The target is a Rad60/SUMO-like domain-containing protein from Paramecium, possibly just one domain of it.

Target sequence: MSIKEIPIILVCKQKEKTYNVQVNIESSIEDLIIELHPLLQPGNQQQIVLHFGNMILNSKKQFKDYNIVKGSIIDIIIYTHGGIFLN

Starting nanobody (VHH), numbered sequentially along the chain: QVQLQESGGGLVQAGGSLRLSCAASGSVTSSDAMGWYRQAPGKQREFVAISYKGRTKYAGSVKGRFTISRDNAKNTVYLQMNSLEPEDTAVYYCNVFNVYSNYWGQGTQVTVSA

A model of the two together, with the target as the first chain:
């Protein structure tokens, strides 16, 4: 494990699932969301979003852009769009 | 909006091959993930294959037999299915997604007879 990789815990309360993963702090939030898609299989008009405490993690940013450290708990939230956000 | 049209399903004998296609209309980019899932009767929908930013990933049960490819100019994803087994019988769904949007097709039936 490189110095740039840290273990974090992902929790999806909606699906009653918890994942223990290693992330490269220079990897994007988007890359993790894409990897979660096959596991969570959101429906039409649903979006996977990651929360760290009260913060919504921006998909275009990297883990190192946040104060995420070894053992941090990240919440997986599946939001349902009202149709307007599909465009 | 994105609309998906699957085609290429049908009946085939074990050991045979089929090629599925899924054409996406609307706002789809090369950065979108495109993939295939399947659902057999009485089972949960399961992952088959995904193509994302030049990378591919397969479910273990299909690796080596199925190949995903895509034509970004046509916004079309393909699933080449070789060495088909009766256990591959399912409705196959196209899926196109990114971090904001997720779309499922209507599905195409694949039936593999012994």
């Amino acid at each position: 494990m490189s110095i740039k990789e840290i273990p974090i815990i992902l929790v999806c309360k909606q699906k009653e699932k918890t994942y223990n993963v290693q992330v490269n702090i220079e990897s994007s939030i988007e890359d993790l969301i894409i990897e979660l898609h096959p596991l969570l299989q959101p429906g039409n008009q649903q979006q996977i979003v990651l929360h760290f405490g009260n913060m919504i993690l921006n998909s275009k940013k990297q883990f190192k852009d946040y104060n995420i450290v070894k053992g941090s708990i990240i919440d997986i939230i599946i939001y349902t769009h009202g149709g307007i956000f599909l465009n | 909006q994105v609309q998906l049209q699957e085609s290429g399903g049908g009946l085939v004998q074990a050991g045979g091959s089929l090629r599925l296609s899924c054409a996406a209309s609307g706002s789809v980019t090369s950065s979108d993930a495109m993939g295939w899932y399947r659902q057999a009767p009485g089972k949960q929908r399961e992952f088959v294959a995904i193509s994302y930013k030049g990378r591919t990933k397969y479910a273990g049960s299909v690796k080596g037999r199925f190949t995903i490819s895509r034509d970004n100019a046509k916004n079309t994803v393909y699933l080449q299915m070789n060495s088909l087994e009766p256990e591959d019988t399912a409705v196959y769904y196209c899926n196109v997604f990114n971090v904001y949007s997720n779309y499922w097709g209507q599905g195409t039936q694949v039936t593999v007879s012994a």

All structures and effects on binding described here come from computation rather than measurement.

## Mutant 1: Y52->N/K53->R/N102->D

The starting nanobody is the first incumbent, the design against which a mutant is judged. In its CDR2, Y52 hydrogen-bonds to target E30 and rests on I34, while K53 forms a salt bridge with E30. In CDR3, N102 lies against target H37 and P42 and hydrogen-bonds to the backbone of P42 and G43.

The triple variant is predicted to reduce affinity greatly and is dropped. It cannot be placed reliably on the target. Removing an aromatic ring or putting a negative charge near backbone carbonyls could each be costly, but their effects cannot be separated here.

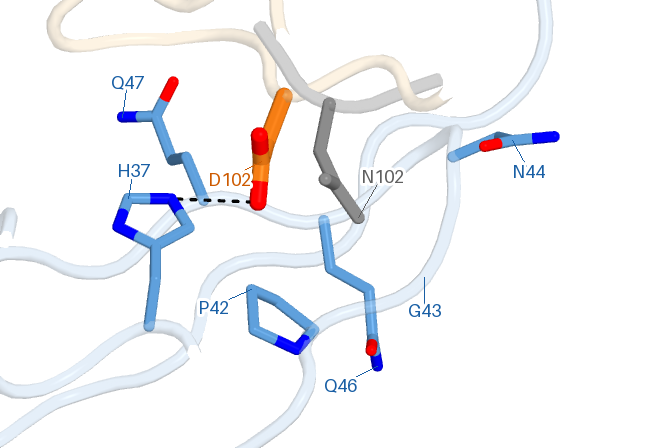
N102->D beside target H37, P42 and G43, with the old side chain in gray, the new one in orange and target residues in blue. Only one of the repeated predictions is pictured each time, with dashes for its possible hydrogen bonds; the text counts only contacts that most of the models share.

## Mutant 2: Y52->W

This substitution changes only the CDR2 tyrosine that meets target E30 and I34.

Y52->W appears to improve predicted binding, and the mutant becomes the incumbent. Tryptophan gives up the hydrogen bond but lies across target E30, D31 and I34. Covering more of this helical surface with a broad ring probably outweighs an exposed hydrogen bond that must compete with water.

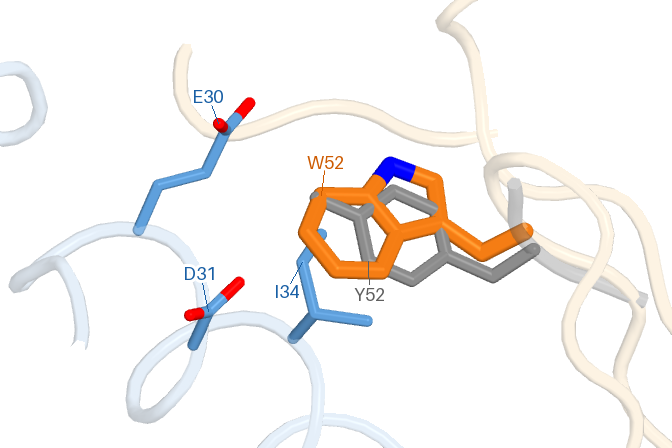
Y52->W with target E30, D31 and I34.

## Mutant 3: N95->Y/V99->I/Y103->A

All three positions are in CDR3. N95 only grazes target H37, and Y103 grazes N44. V99 is more involved, nestling among target E30, I33 and S59 while its backbone hydrogen-bonds to Q47.

The combination is a large predicted loss for binding and is discarded. No reliable complex emerges. Extra bulk at 95 or 99 may crowd the loop, though no single substitution can be blamed.

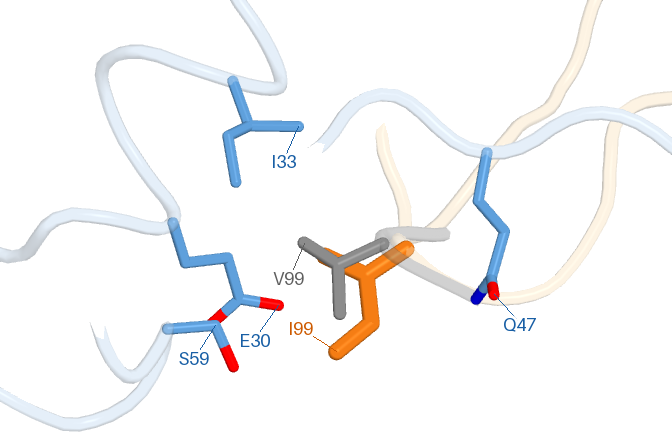
V99->I with target E30, I33, Q47 and S59.

## Mutant 4: W52->F/N95->Q/Y100->L

Binder W52 covers target E30, D31 and I34. N95 brushes H37, and Y100 makes light contact with Q47, S59, K60 and H81.

This set weakens modelled binding, so the incumbent stays. F52 retains target E30 and I34 but not D31, Q95 remains marginal, and the L100 backbone hydrogen-bonds to H81. Binder N102 also loses a hydrogen bond to target H37. The smaller ring at 52 is one plausible contributor.

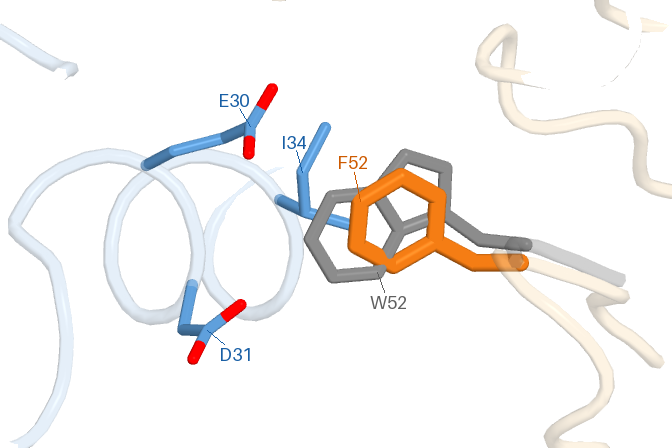
W52->F with target E30, D31 and I34.

## Mutant 5: K57->R

K57, in the binder's CDR2, forms a salt bridge with target E35.

In the modelled complex, K57->R is an affinity-neutral change and is not adopted. Arginine makes the same salt bridge, suggesting that either positive side chain serves here.

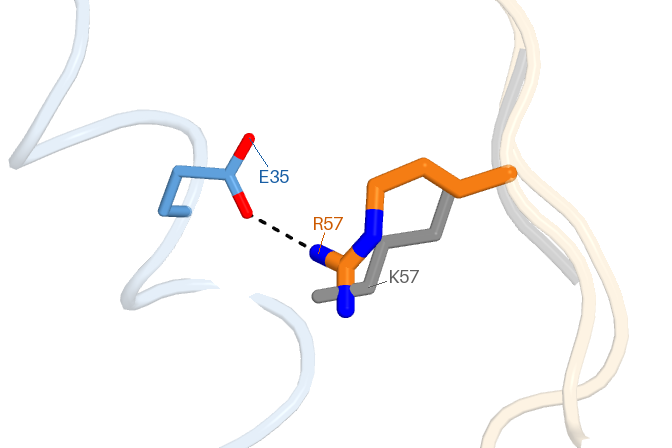
K57->R with target E35.

## Mutant 6: Y103->F

Binder Y103 has only a glancing contact with target N44.

Y103->F appears to have essentially no effect on predicted binding, and the incumbent is unchanged. Phenylalanine skims N44 in the same way, so the tyrosine hydroxyl probably contributes little.

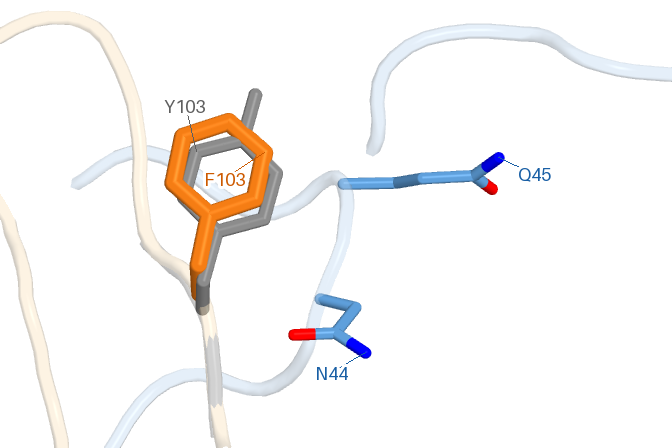
Y103->F with target N44 and Q45.

## Mutant 7: K57->R/S101->N

Here the swap at K57, the partner of target E35, is paired with one at CDR3 residue S101, which has no consistent contact with the target.

The pair is predicted to be binding-neutral and does not replace the incumbent. R57 now only brushes target E35, N101 just reaches H81, and binder N102 gains packing against H37. The salt bridge fades without an evident penalty, hinting that it is not central to the interface.

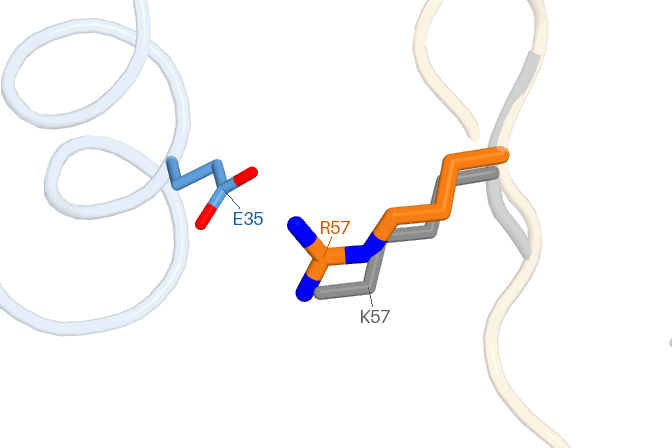
K57->R beside target E35.

## Mutant 8: Y100->F/Y103->G

Both CDR3 tyrosines touch the target lightly, Y100 at Q47, S59, K60 and H81, and Y103 at N44.

The double substitution weakens computed binding and is set aside. F100 leans on N87 at the target's C-terminus, while G103 still grazes N44. The contacts offer no clear explanation, although glycine may loosen the loop and make it more costly to order.

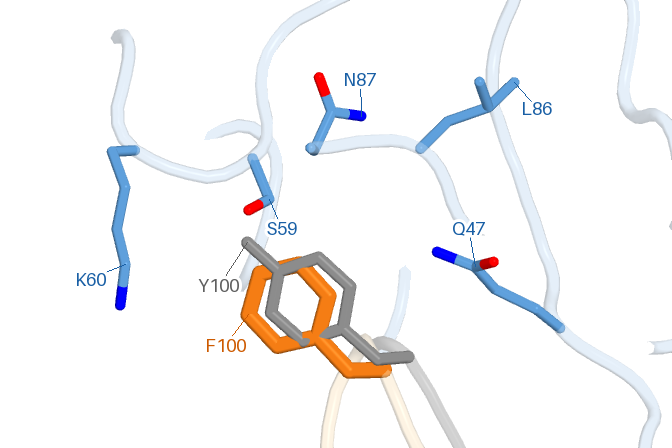
Y100->F with target Q47, S59, K60, L86 and N87.

## Mutant 9: K57->R/S101->N/N102->S

Binder K57 pairs with target E35, and S101 has no steady partner. N102 rests on target P42 and hydrogen-bonds to H37 and to the backbone of P42 and G43.

This variant is predicted to enhance affinity, and all three substitutions enter the incumbent. R57 and N101 make only light contacts. S102 loses the bonds to H37 and G43, keeps its hold on P42, and forms backbone-to-backbone hydrogen bonds with target Q45 and Q46.

Because the other two substitutions were neutral together in mutant 7, the gain points to N102->S in this setting. The shorter side chain probably lets CDR3 approach closely enough for the main chains to pair.

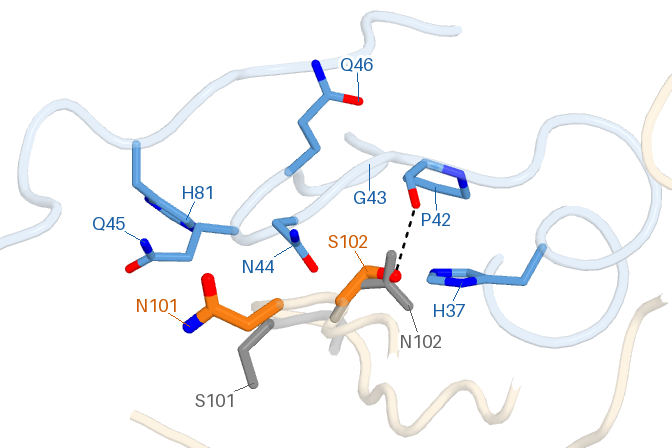
N102->S and S101->N with target H37, P42, G43, Q45, Q46 and H81.

## Mutant 10: V99->Y/Y103->L

Binder V99 sits among target E30, I33 and S59, with a backbone bond to Q47. Y103 skims N44 and Q45.

The pair appears to impair predicted binding severely and is rejected. Y99 keeps I33, S59 and the Q47 bond but no longer packs against E30. L103 grazes only N44, and binder N101 gains a hydrogen bond to the Q45 backbone. Tyrosine may fit the valine's niche poorly, though the change at 103 could share the cost.

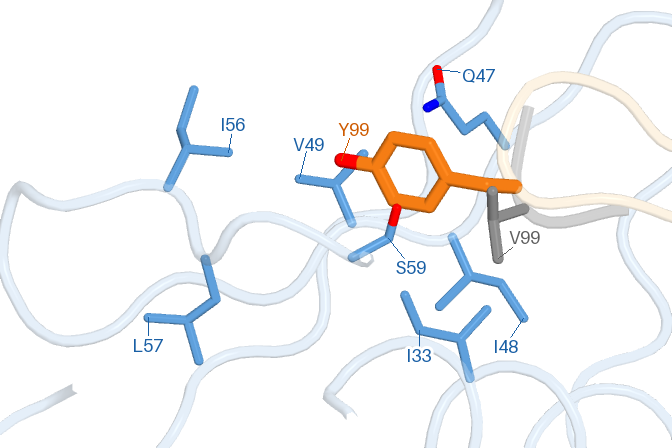
V99->Y with target I33, Q47, S59 and their neighbours.

## Mutant 11: V99->A/Y100->D/S102->N

V99 occupies its niche by target I33, the Y100 backbone bonds to H81, and S102 holds P42 while pairing with Q45 and Q46.

Together these are a heavy loss for computed binding, and the incumbent stands. A99 still meets target E30 and I33 but loses S59 and Q47. D100 loses the H81 bond, and N102 regains its bonds to H37 and G43 without the main-chain pairing.

The effects spread to CDR2, where binder K53 switches from target E30 to D31 and R55 loses its salt bridge to D31. Loosening CDR3 seems to shift the whole nanobody.

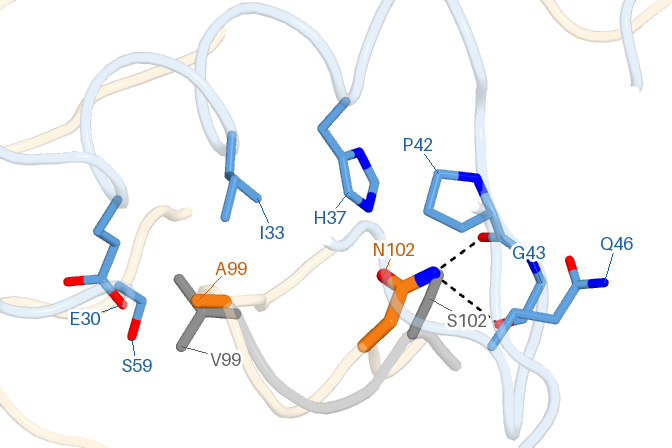
V99->A and S102->N with target E30, I33, H37, P42, G43, Q46 and S59.

## Mutant 12: K53->N

Binder K53 forms a salt bridge with target E30, beside the surface covered by W52.

K53->N sharply weakens predicted binding and is not kept. Asparagine, shorter and uncharged, finds no lasting partner. With nothing else substituted, this is good evidence that a long, positive side chain matters opposite this acidic patch.

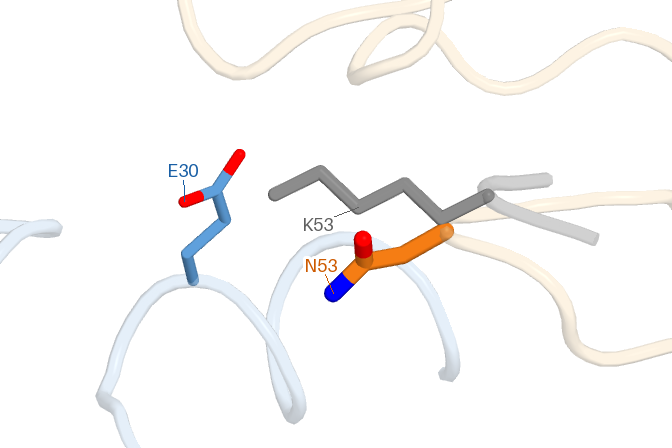
K53->N with target E30.

## Mutant 13: I50->K

I50, in the binder's CDR2, makes only slight contact with target I34.

I50->K is predicted to be an affinity-reducing change, so the incumbent remains. Yet lysine lies against target I34, hydrogen-bonds to its backbone and forms a salt bridge with E35. Binder Y37, S102 and W104 also gain contacts with target H37.

The contacts alone do not explain the loss. Stripping water from a charged group beside a hydrophobic surface may cost more than the new bonds return.

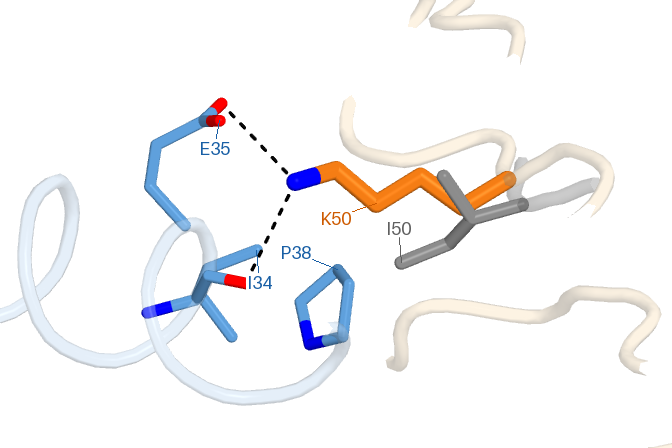
I50->K with target I34, E35 and P38.

## Mutant 14: W52->Y/N101->G

In the incumbent, W52 lies against target E30 and I34, and N101 brushes Q45, Q46 and H81.

The pair appears to impair modelled binding and is not carried forward. Y52 hydrogen-bonds to target E30 and D31 and still meets I34, while G101 grazes Q46 and Q47. Binder A33 and Y37 gain contacts with target I34 and H37, respectively. The result agrees with the preference for tryptophan in mutant 2, though a more flexible CDR3 may also contribute.

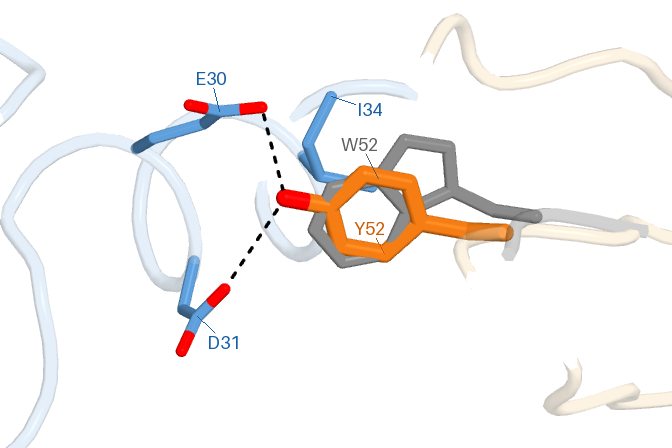
W52->Y with target E30, D31 and I34.

## Mutant 15: I50->Y/Y103->F

Both binder residues are only loosely engaged, I50 with target I34, and Y103 with N44 and Q45.

The combination is a predicted gain for binding and becomes the incumbent. Y50 spans target I34 and P38, while F103 and binder N101 both settle against Q45.

An uncharged ring plausibly suits the I34/P38 surface better than isoleucine, which hardly reaches it, or lysine, which brings a charge. Y103->F was neutral earlier, making Y50 the likelier source, but the background has changed and I50->Y is not tested alone.

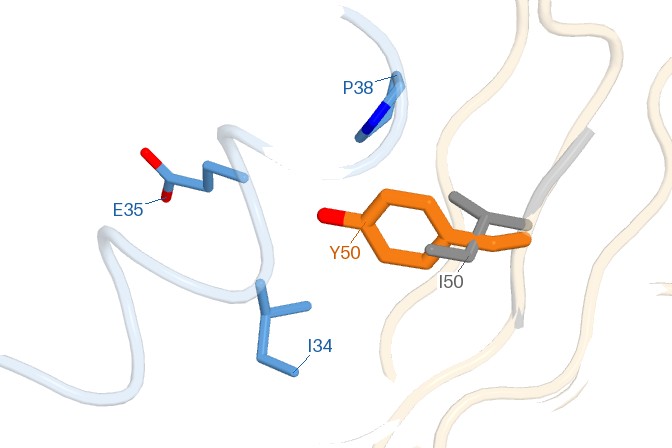
I50->Y with target I34, E35 and P38.

## Mutant 16: F97->M/V99->R

In CDR3, F97 rests on target I34 and H37, close to where V99 meets E30, I33 and S59.

These substitutions greatly weaken computed binding and are discarded. M97 keeps only H37. R99 hydrogen-bonds to target S59 but leaves I33 and brings its positive charge near K60. Binder S102 also loses its pairing with target Q45 and Q46. Lost hydrophobic contact, charge repulsion and a displaced loop may all play a part.

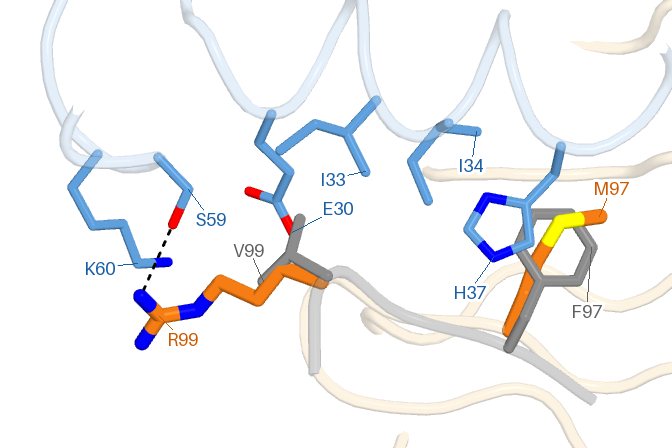
V99->R and F97->M with target E30, I33, I34, H37, S59 and K60.

## Mutant 17: V99->M/S102->Q

Both binder positions tie the CDR3 backbone to the target, V99 at Q47 and S102 at Q45 and Q46. Their side chains sit by I33 and P42, respectively.

This variant is predicted to lower affinity greatly, and the incumbent is retained. M99 still contacts E30, I33 and S59, and Q102 bonds to the P42 backbone, but the links to Q45, Q46 and Q47 disappear. Framework R45 and W104 also lose contacts with target Q41. The longer side chains probably hold the loop away from the target's strand.

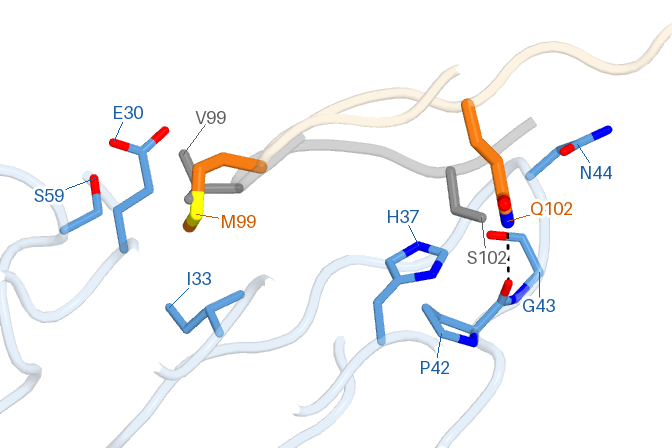
V99->M and S102->Q with target E30, I33, H37, P42, G43, N44 and S59.

## Mutant 18: K53->M/N98->D

Binder K53 supplies the salt bridge to target E30, and N98 in CDR3 just brushes I34.

The pair appears to impair predicted binding drastically and is rejected. No dependable binding mode is found. Losing the lysine's charge fits the result of mutant 12, and adding an aspartate near an acidic helix may compound the problem.

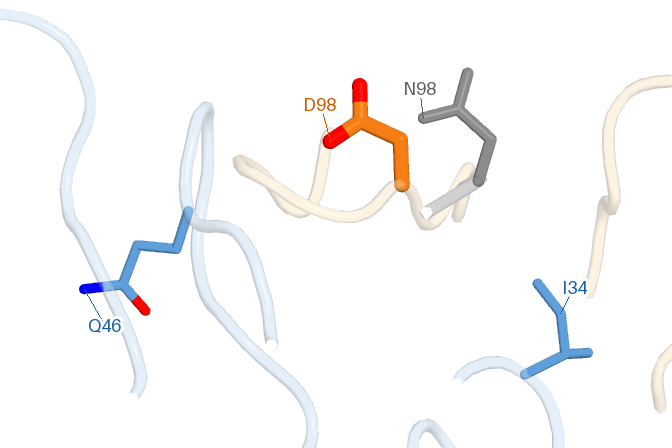
N98->D with target I34 and Q46, shown with the variant laid onto the earlier design's pose.

## What the target wants

The best design overall is mutant 15, which differs from the start by I50->Y/Y52->W/K57->R/S101->N/N102->S/Y103->F. It has a confidently modelled interface and is predicted to bind far better than the starting nanobody.

Final sequence: QVQLQESGGGLVQAGGSLRLSCAASGSVTSSDAMGWYRQAPGKQREFVAYSWKGRTRYAGSVKGRFTISRDNAKNTVYLQMNSLEPEDTAVYYCNVFNVYNSFWGQGTQVTVSA

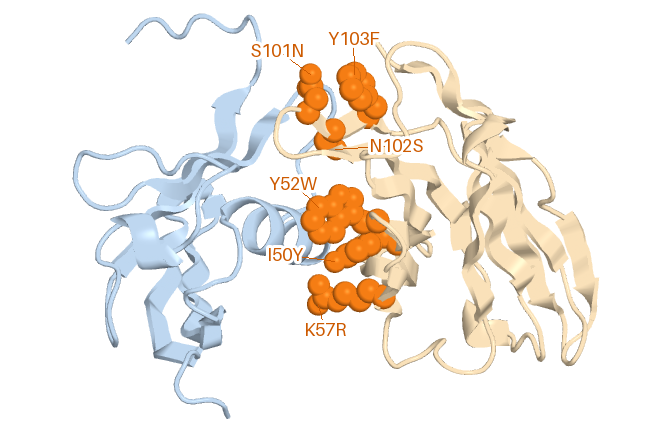
The final complex, with the target in pale blue, the binder in pale orange and side chains that differ from the start as orange spheres.

Along the target's helical surface from E30 to P38, the predictions favor aromatic cover: binder W52 over E30, D31 and I34, Y50 over I34 and P38, and the original F97 against I34 and H37. They also favor positive charge at 53, opposite E30. Binder R55 pairs with neighbouring D31, while position 57 accepts lysine or arginine.

Along target P42 to Q47, the predictions favor compact CDR3 side chains that let the backbones meet. Serine is preferred at 102 and valine at 99. Every mutant replacing V99 fares far worse, although each carries other substitutions too. Position 103 accepts tyrosine or phenylalanine, and 101 accepts serine or asparagine. The unchanged framework residues Y37, R45, F47 and W104 complete the interface around target P38 and Q41 to N44.

The predictions argue against removing the charge at 53 or adding one at 50 and, less directly, against long side chains at 99 and 102 or glycine and aspartate substitutions in CDR3. Extra polar contacts alone do not ensure a predicted gain on this target, which seems to reward close packing and main-chain pairing more.